Minibinder edits against a Syntrophomonadaceae acyltransferase

The surface covered by the binder lay mostly along the target's N-terminal helix, a leucine-rich face bordered by arginines, and continued into the loop and short strand beyond it. The target was 1-acyl-sn-glycerol-3-phosphate acyltransferase from Syntrophomonadaceae, and the binder was an 81-residue minibinder that met it mainly through its second helix. All structures and binding outcomes here were predicted by computer, and none was measured.

Target sequence: MFYRLAWLIMRLFFTLLGLKIEGTDKLPAKGAAIIVSNHVSNWDPIVVGIAFKRPVYFMAKAELFQNKLGRAFFTALNAFPVKRGSADRGAIRKAISILEEGKVLGIFPEGTRNKTGASMEAQNGAAMLALKTGAPVIPVACIGTKSLLPWGWKKPLVLRVGNPIYLEEFKGQKINSALLNQVSERIMQEIEALLSK

Starting binder: MSEFEKMMIEKYLSRMPAERIQDVLETLQELLEVLEEMYAAAGGKSKFLKDLIKFTKDVIKLVKKILKKKIPEEAAEKHHN

This is the structural model for those sequences.
């Protein structure tokens, strides 16, 4: 109930702001999937979530869950907390459980937001989860969300969905730093291609 | 819904392509379904939900009118451009 209501309200809001969504049919209708998106605004998880009819789960900073209103709001949007600066085994276990249930997980690796920095492992976290669970990776580009209200000459507000990346070619390979970097680079290359269209 | 609200909604939406207006309509129709479910769950007694449902229905009616006008206009422009 609450997710569907929040989804509808946010979908209406962003559609009225001029959000253009391209390629939503590229998310498989069933089965686990990992959405990986650039991250330039706090709005990006919401914009990605409303782009698809399938519910999207995402990790959010544990600080957002400290008070009752924040906890209720982000939990209703399928967010779960992750502690910054350390390996959060609980958050990783939750992410794997979501994917094993055939659900959709959204990951927003360190982007160009600023130099406060996500952990170095955030870039490889999506690759690890994809390799470990076998879930396809759906690259997504969020454009214009940093300036939510277009200013002066109207900046386009666009979300682009890329073709699924299936990692079957890596089946049976040892998951090491080299493989994680290789998969992460491929994911980021696809996102960059969507950003430049 | 006031005439000022109707005018503002109509002016804003008329700038959009028909596809976006259609997305707005479908989203509003689904929102209405959720609001009606909430109203029934509250025992049919919430004045706030009753007023919100009425407003949502009014907006849907207006959006349908706008979309009905918009589709022929876009088809004509495409044909004669």

Each mutant was made from the parent sequence, meaning the best design up to that point, and its edits were carried forward only if it became the new parent. Edits always refer to binder residues.

The first mutant combined T27→V and V34→I, both in the second helix. T27 had rested against target L8, R11 and L12, and V34 against target R4, L5 and L8. For this mutant, binding was expected to be weaker than the parent's. V27 kept the same neighbours, while I34 no longer reached target L5. Either the lost hydroxyl or the extra bulk could have been responsible.

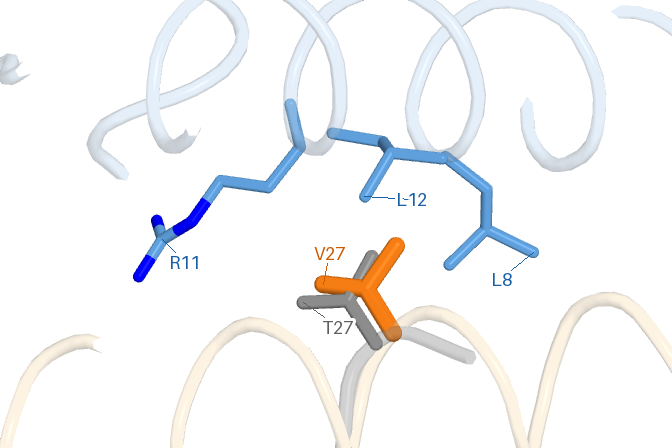
T27→V beside target L8, R11 and L12, with the old side chain in gray, the new one in orange and target residues in blue. These views use one predicted model apiece and draw its polar contacts as dashes; a bond that most other predictions lack is treated as absent in the text.

V34→I was next paired with Y12→F. Binder Y12, in the first helix, had leaned on target L16 and hydrogen-bonded to its backbone. The mutant was predicted to bind much worse, and it could not be placed reliably on the target. Phenylalanine lacks tyrosine's hydroxyl, so loss of the hydrogen bond was a plausible cause, although V34→I may have contributed.

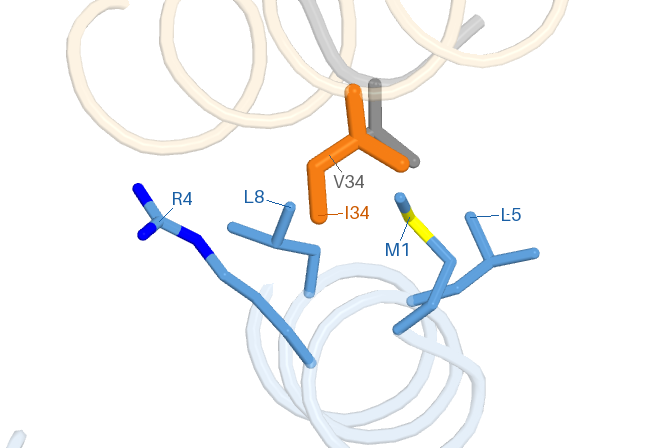
V34→I with target M1, R4, L5 and L8.

E30→M replaced a second-helix glutamate that had formed a salt bridge with target R4 and lain against target L8. With methionine in place, the modelled target was engaged less well than by the parent sequence. No dependable bound structure emerged. Methionine can cover a leucine but cannot pair with arginine, which suggested that the charge mattered.

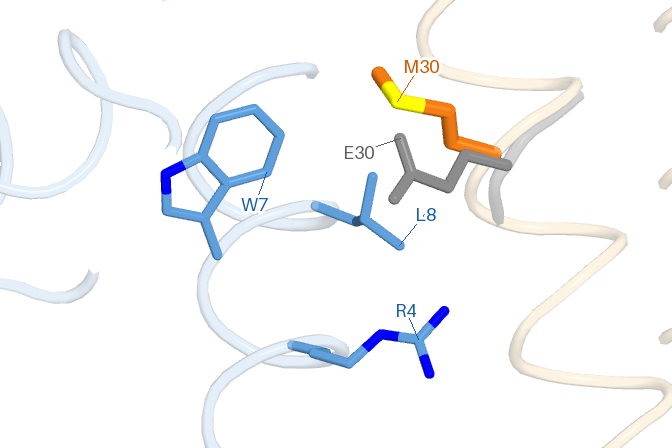
E30→M with target R4, W7 and L8.

E30→L put a branched hydrocarbon at the same spot beside target R4 and L8. With this edit present, the binder's hold was predicted to loosen sharply. The binding geometry was again uncertain, and the missing charge was again a likely cost.

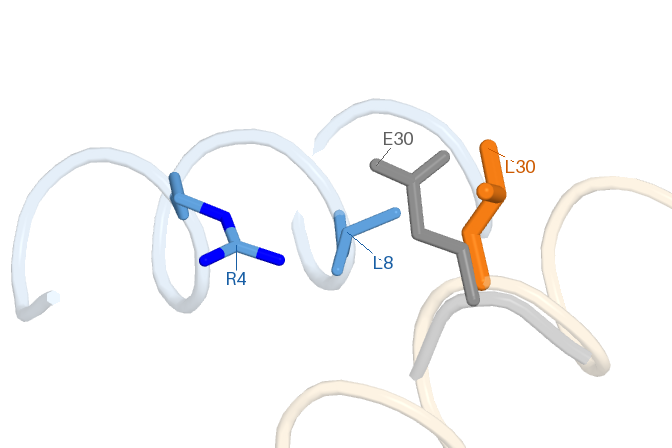
E30→L with target R4 and L8.

V24→F enlarged a second-helix residue that had touched target T15. Binding was expected to be on par with that of the parent sequence, which was retained. The ring reached target L12, T15 and L16, binder M16 gained contact with target T15, and binder R20 hydrogen-bonded to the backbone of target L19. However, binder Y12 lost its hydrogen bond and binder V34 lost touch with target L8, so gains and losses may have cancelled.

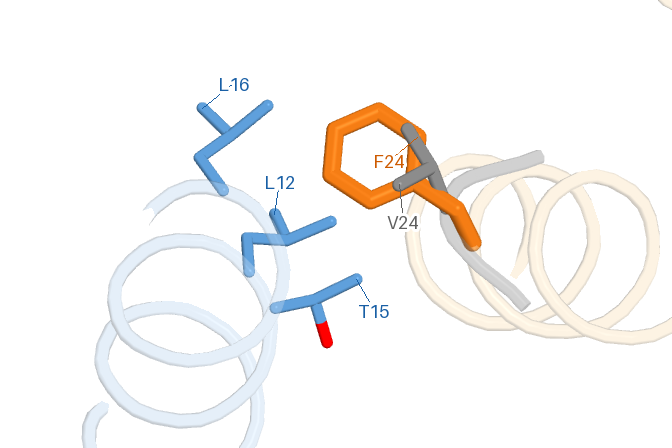
V24→F with target L12, T15 and L16.

Y12→L exchanged the tyrosine that had met both the side chain and the backbone of target L16. This mutant probably bound worse, according to the prediction. The leucine still touched target L16 but made no hydrogen bond, suggesting that hydrophobic contact supplied only part of the tyrosine's value.

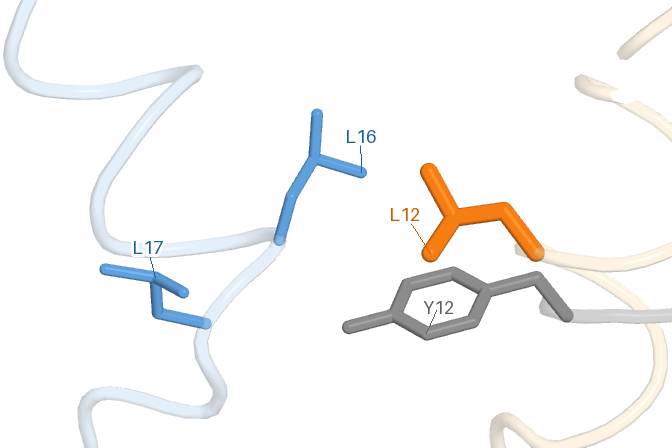
Y12→L with target L16 and L17.

R20→M altered a residue near the start of the second helix, where arginine had lain across target T15 and G18 and hydrogen-bonded to the glycine's backbone. With methionine there, computed engagement was poorer than the parent's. M20 touched target G18 and K20 without a hydrogen bond, and binder M16 came away from target L16. The exposed backbone of this target loop appeared to prefer a polar partner.

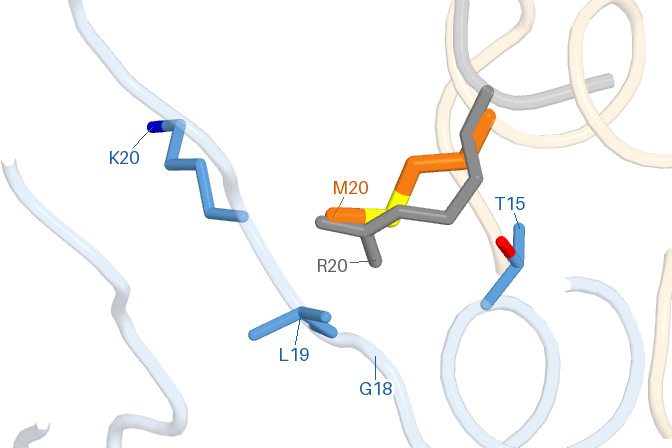
R20→M with target T15, G18, L19 and K20.

E19→Y changed the adjacent helix position, whose glutamate had made no lasting contact with the target. With tyrosine present, the binder's hold was predicted to tighten, and this mutant became the parent sequence. Y19 only grazed target K20, while binder V24 lost its contact with target T15. An aromatic ring can lie along a lysine's hydrocarbon stem, but so faint a contact did not clearly explain the gain.

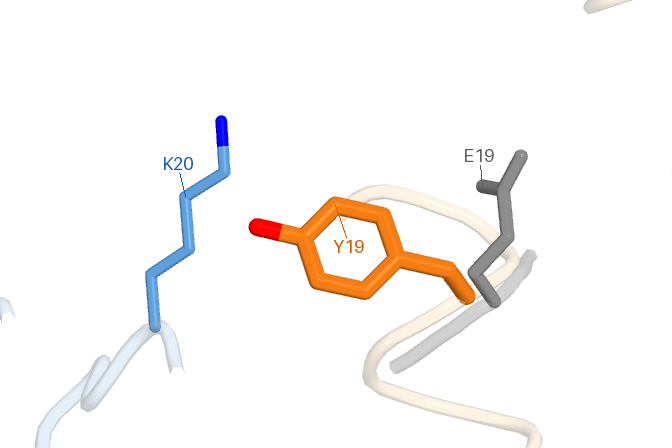
E19→Y with target K20.

E30→S shortened the glutamate, which in the new parent touched target L8 and formed its salt bridge with target K53. For this mutant, binding was expected to be far weaker. Serine preserved the leucine contact but not the salt bridge, implying that polarity alone could not stand in for a negative charge.

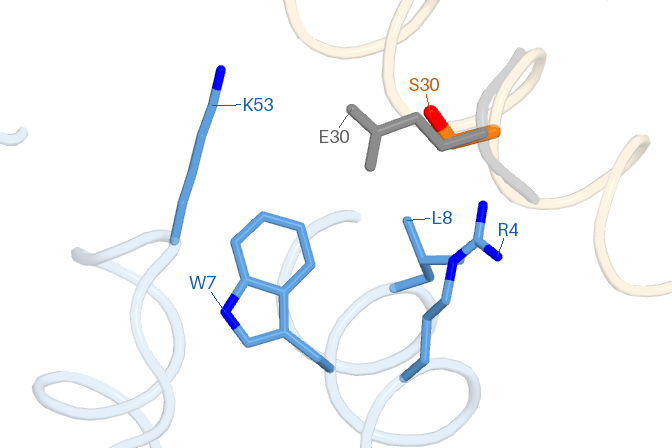
E30→S with target R4, W7, L8 and K53.

E30→Y set an aromatic ring in place of the same glutamate, next to target L8 and K53. The mutant was predicted to bind far worse, and its position on the target was unresolved. Flexible, branched, small and aromatic replacements had all fallen short here, and the simplest shared explanation was the absent carboxylate.

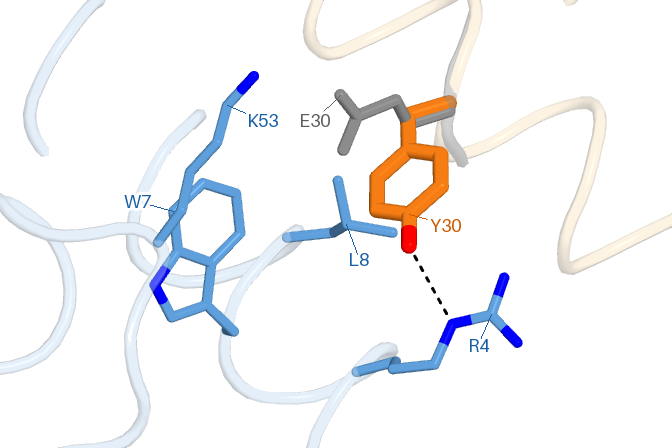
E30→Y with target R4, W7, L8 and K53.

M16→Q and Y19→F came together. Binder M16, in the loop between the first two helices, had rested on target L16, and Y19 had brushed target K20. With both edits in place, the modelled target was engaged less well than by the parent sequence. F19 settled against target K20, whereas Q16 found no consistent partner. A polar amide may have suited the target leucine poorly, though the loss of the tyrosine hydroxyl could not be excluded as a cause.

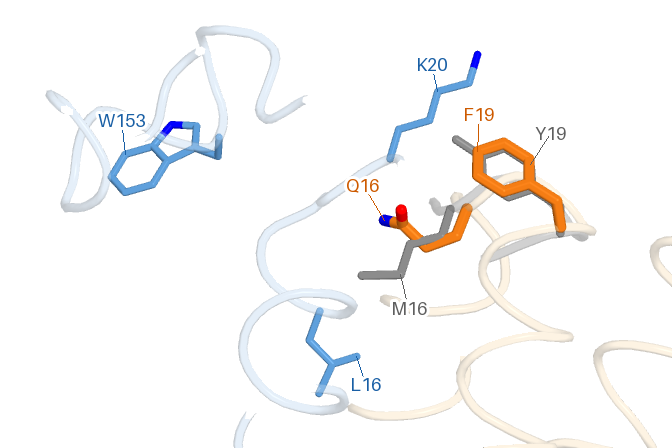
M16→Q and Y19→F with target L16, K20 and W153.

Y12→S and M16→W changed both binder residues that had flanked target L16, including the one bonded to its backbone. Given this pair, the binder's hold was predicted to loosen greatly. There was no trustworthy structure to inspect. Serine was probably too short to do the tyrosine's job, and tryptophan may have crowded the loop, but their effects could not be separated.

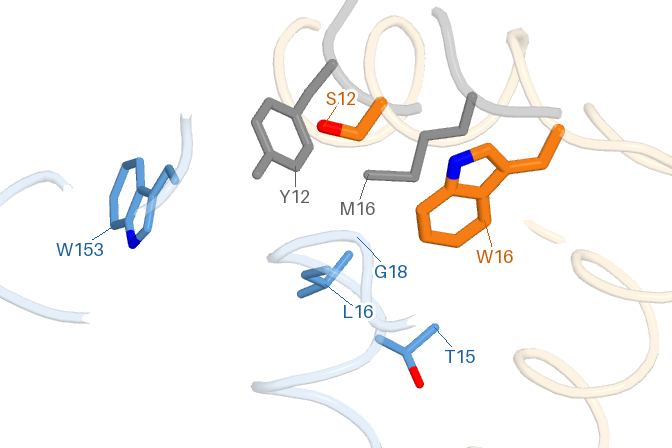
M16→W and Y12→S with target T15, L16, G18 and W153.

Another mutant carried R15→Q and R20→N. Binder R15, in the first helix, had no regular target partner, while R20 still touched target T15 and bonded to the backbone of target G18. Binding was expected to be stronger than the parent's, and both edits were carried forward. Q15 made glancing contact with target W153. N20 sat against target G18 and hydrogen-bonded to the backbone of target L19, while binder Y19 closed onto target K20 and binder V24 regained target T15. The shorter amide at position 20 may have let the helix sit closer while still satisfying the loop backbone, although neither edit was tested alone.

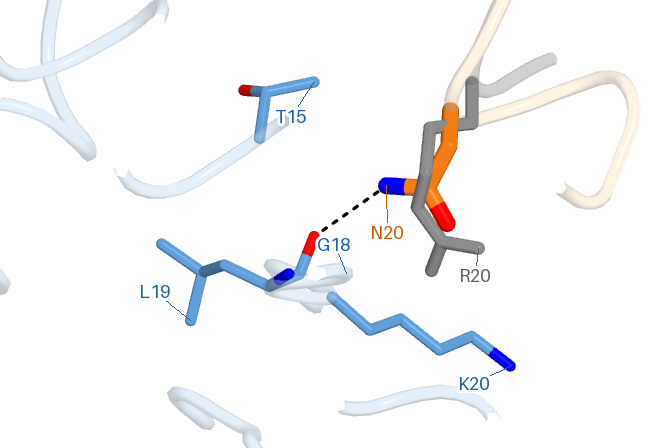
R20→N with target T15, G18, L19 and K20.

M16→T and L28→V shortened two hydrophobic side chains. In the current parent, M16 lay against target W153, and L28, in the second helix, against target L12. The prediction was that this mutant bound much worse. Its placement was too uncertain to read contacts from, but either smaller, beta-branched residue might have left a gap over the target's nonpolar surface.

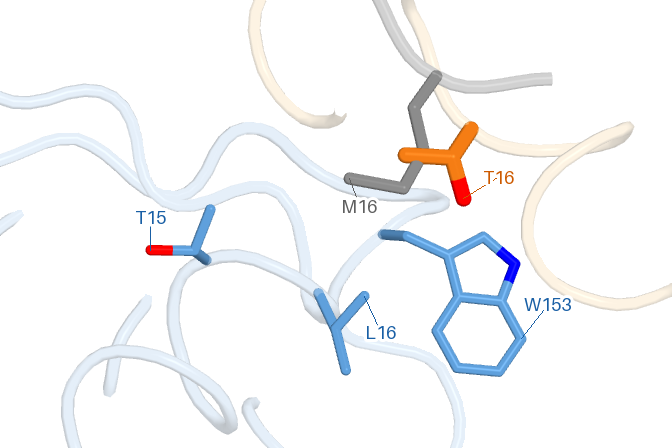
M16→T with target T15, L16 and W153.

Y19→N and D23→N introduced two amides into the second helix. Y19 had lain along target K20, and D23 had formed a salt bridge with target R11 while touching and hydrogen-bonding to target T15. With these edits in place, computed engagement was far poorer than the parent's. N19 had no stable contact, N23 only skimmed target T15, and binder N20 lost both target G18 and its bond to target L19. Removing the ring, the charge or both seemed to unseat this end of the helix.

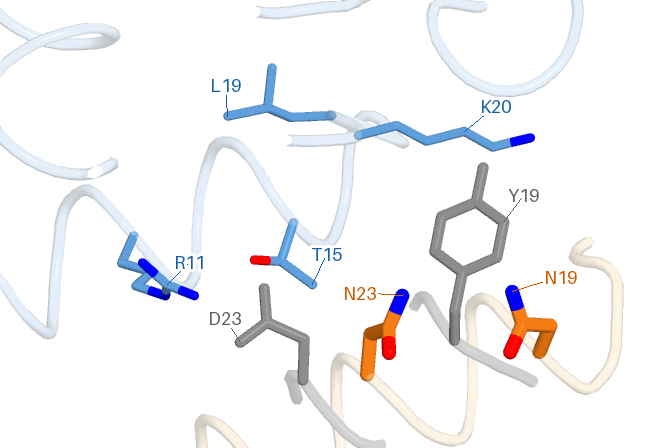
D23→N and Y19→N with target R11, T15, L19 and K20.

M16→L, on its own, replaced the loop methionine that had been resting on target W153. With leucine present, the binder's hold was predicted to tighten, and the mutant became the parent sequence. Binder L16 nestled against target L16. Binder N20 gained hydrogen bonds to the side chain and backbone of target T15, although binder V24 lost contact with that threonine. Leucine is hydrophobic like methionine but less flexible, and it may have steadied the loop in a position that helped N20.

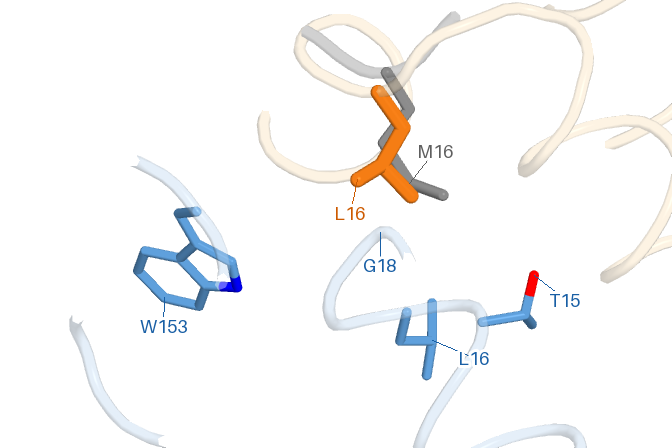
M16→L with target T15, L16, G18 and W153.

N20→Y and V34→D altered opposite ends of the interface. N20 had touched target G18 and hydrogen-bonded to target T15 and L19, and V34 had lain against target R4. For this mutant, binding was expected to be far weaker than the parent's, and no reliable complex was obtained. Tyrosine may have been too large for the asparagine's niche, or aspartate, despite the nearby arginine, may have been poorly suited to the edge of the leucine patch.

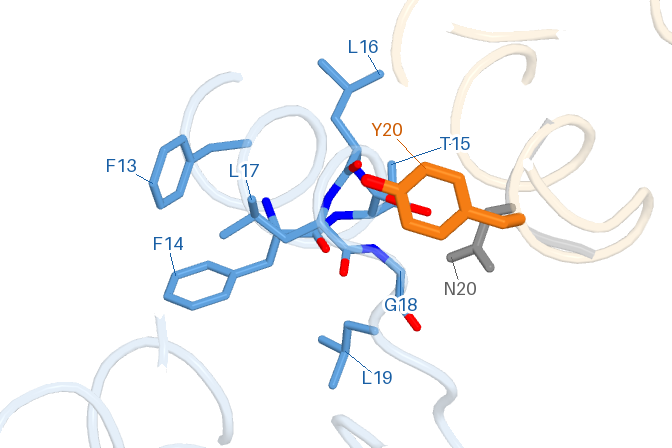
N20→Y, laid onto the parent's pose, with target F13, F14, T15, L16, L17, G18 and L19.

The best design overall was the parent sequence produced by M16→L, which also carried E19→Y, R15→Q and R20→N. It was predicted to bind far better than the starting binder, and its interface was modelled with confidence.

Final binder: MSEFEKMMIEKYLSQLPAYNIQDVLETLQELLEVLEEMYAAAGGKSKFLKDLIKFTKDVIKLVKKILKKKIPEEAAEKHHN

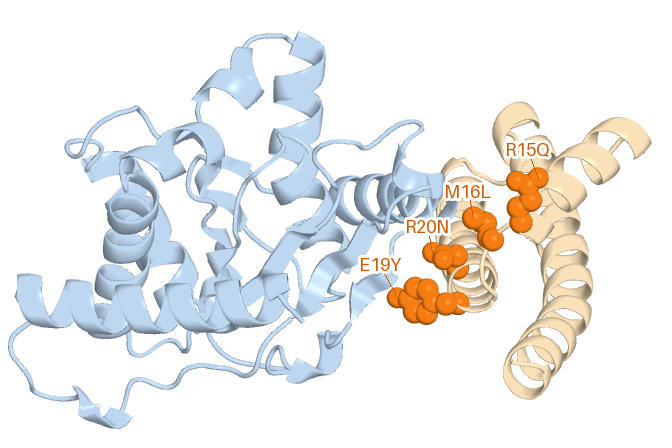
The whole final complex, with the target in pale blue, the binder in pale orange and the side chains that differ from the start as orange spheres.

Taken together, the predictions favored a binder that covered the target's leucines and placed acids beside them. In the final model, binder V24, T27, L28 and L31 covered the stripe formed by target L8, L12 and L16, and binder V34 lay against target R4. Binder D23 paired with target R11, binder E30 with target K53, and binder E33 and E37 with target R4. Among these acids, the case for glutamate at position 30 was the strongest, since every replacement lowered predicted binding. D23 was changed only in a pair, and E33 and E37 were never edited.

Around the target's loop and strand, the predictions favored side chains able to hydrogen-bond to exposed backbone. These were tyrosine at binder position 12 for target L16, asparagine at 20 for target T15 and L19, and tyrosine at 19, which in the final model lay along target K20 and bonded to target I21. Leucine was the preferred hydrophobic residue at binder position 16, while extra bulk at 24 brought no net gain. The changes to avoid, on these predictions, were removing the charge at 30 and trading the hydrogen-bonding residues at 12 or 20 for purely hydrophobic ones. Polar or very bulky residues at 16 and replacements for valine at 34 were also disfavored, though only on the evidence of paired edits.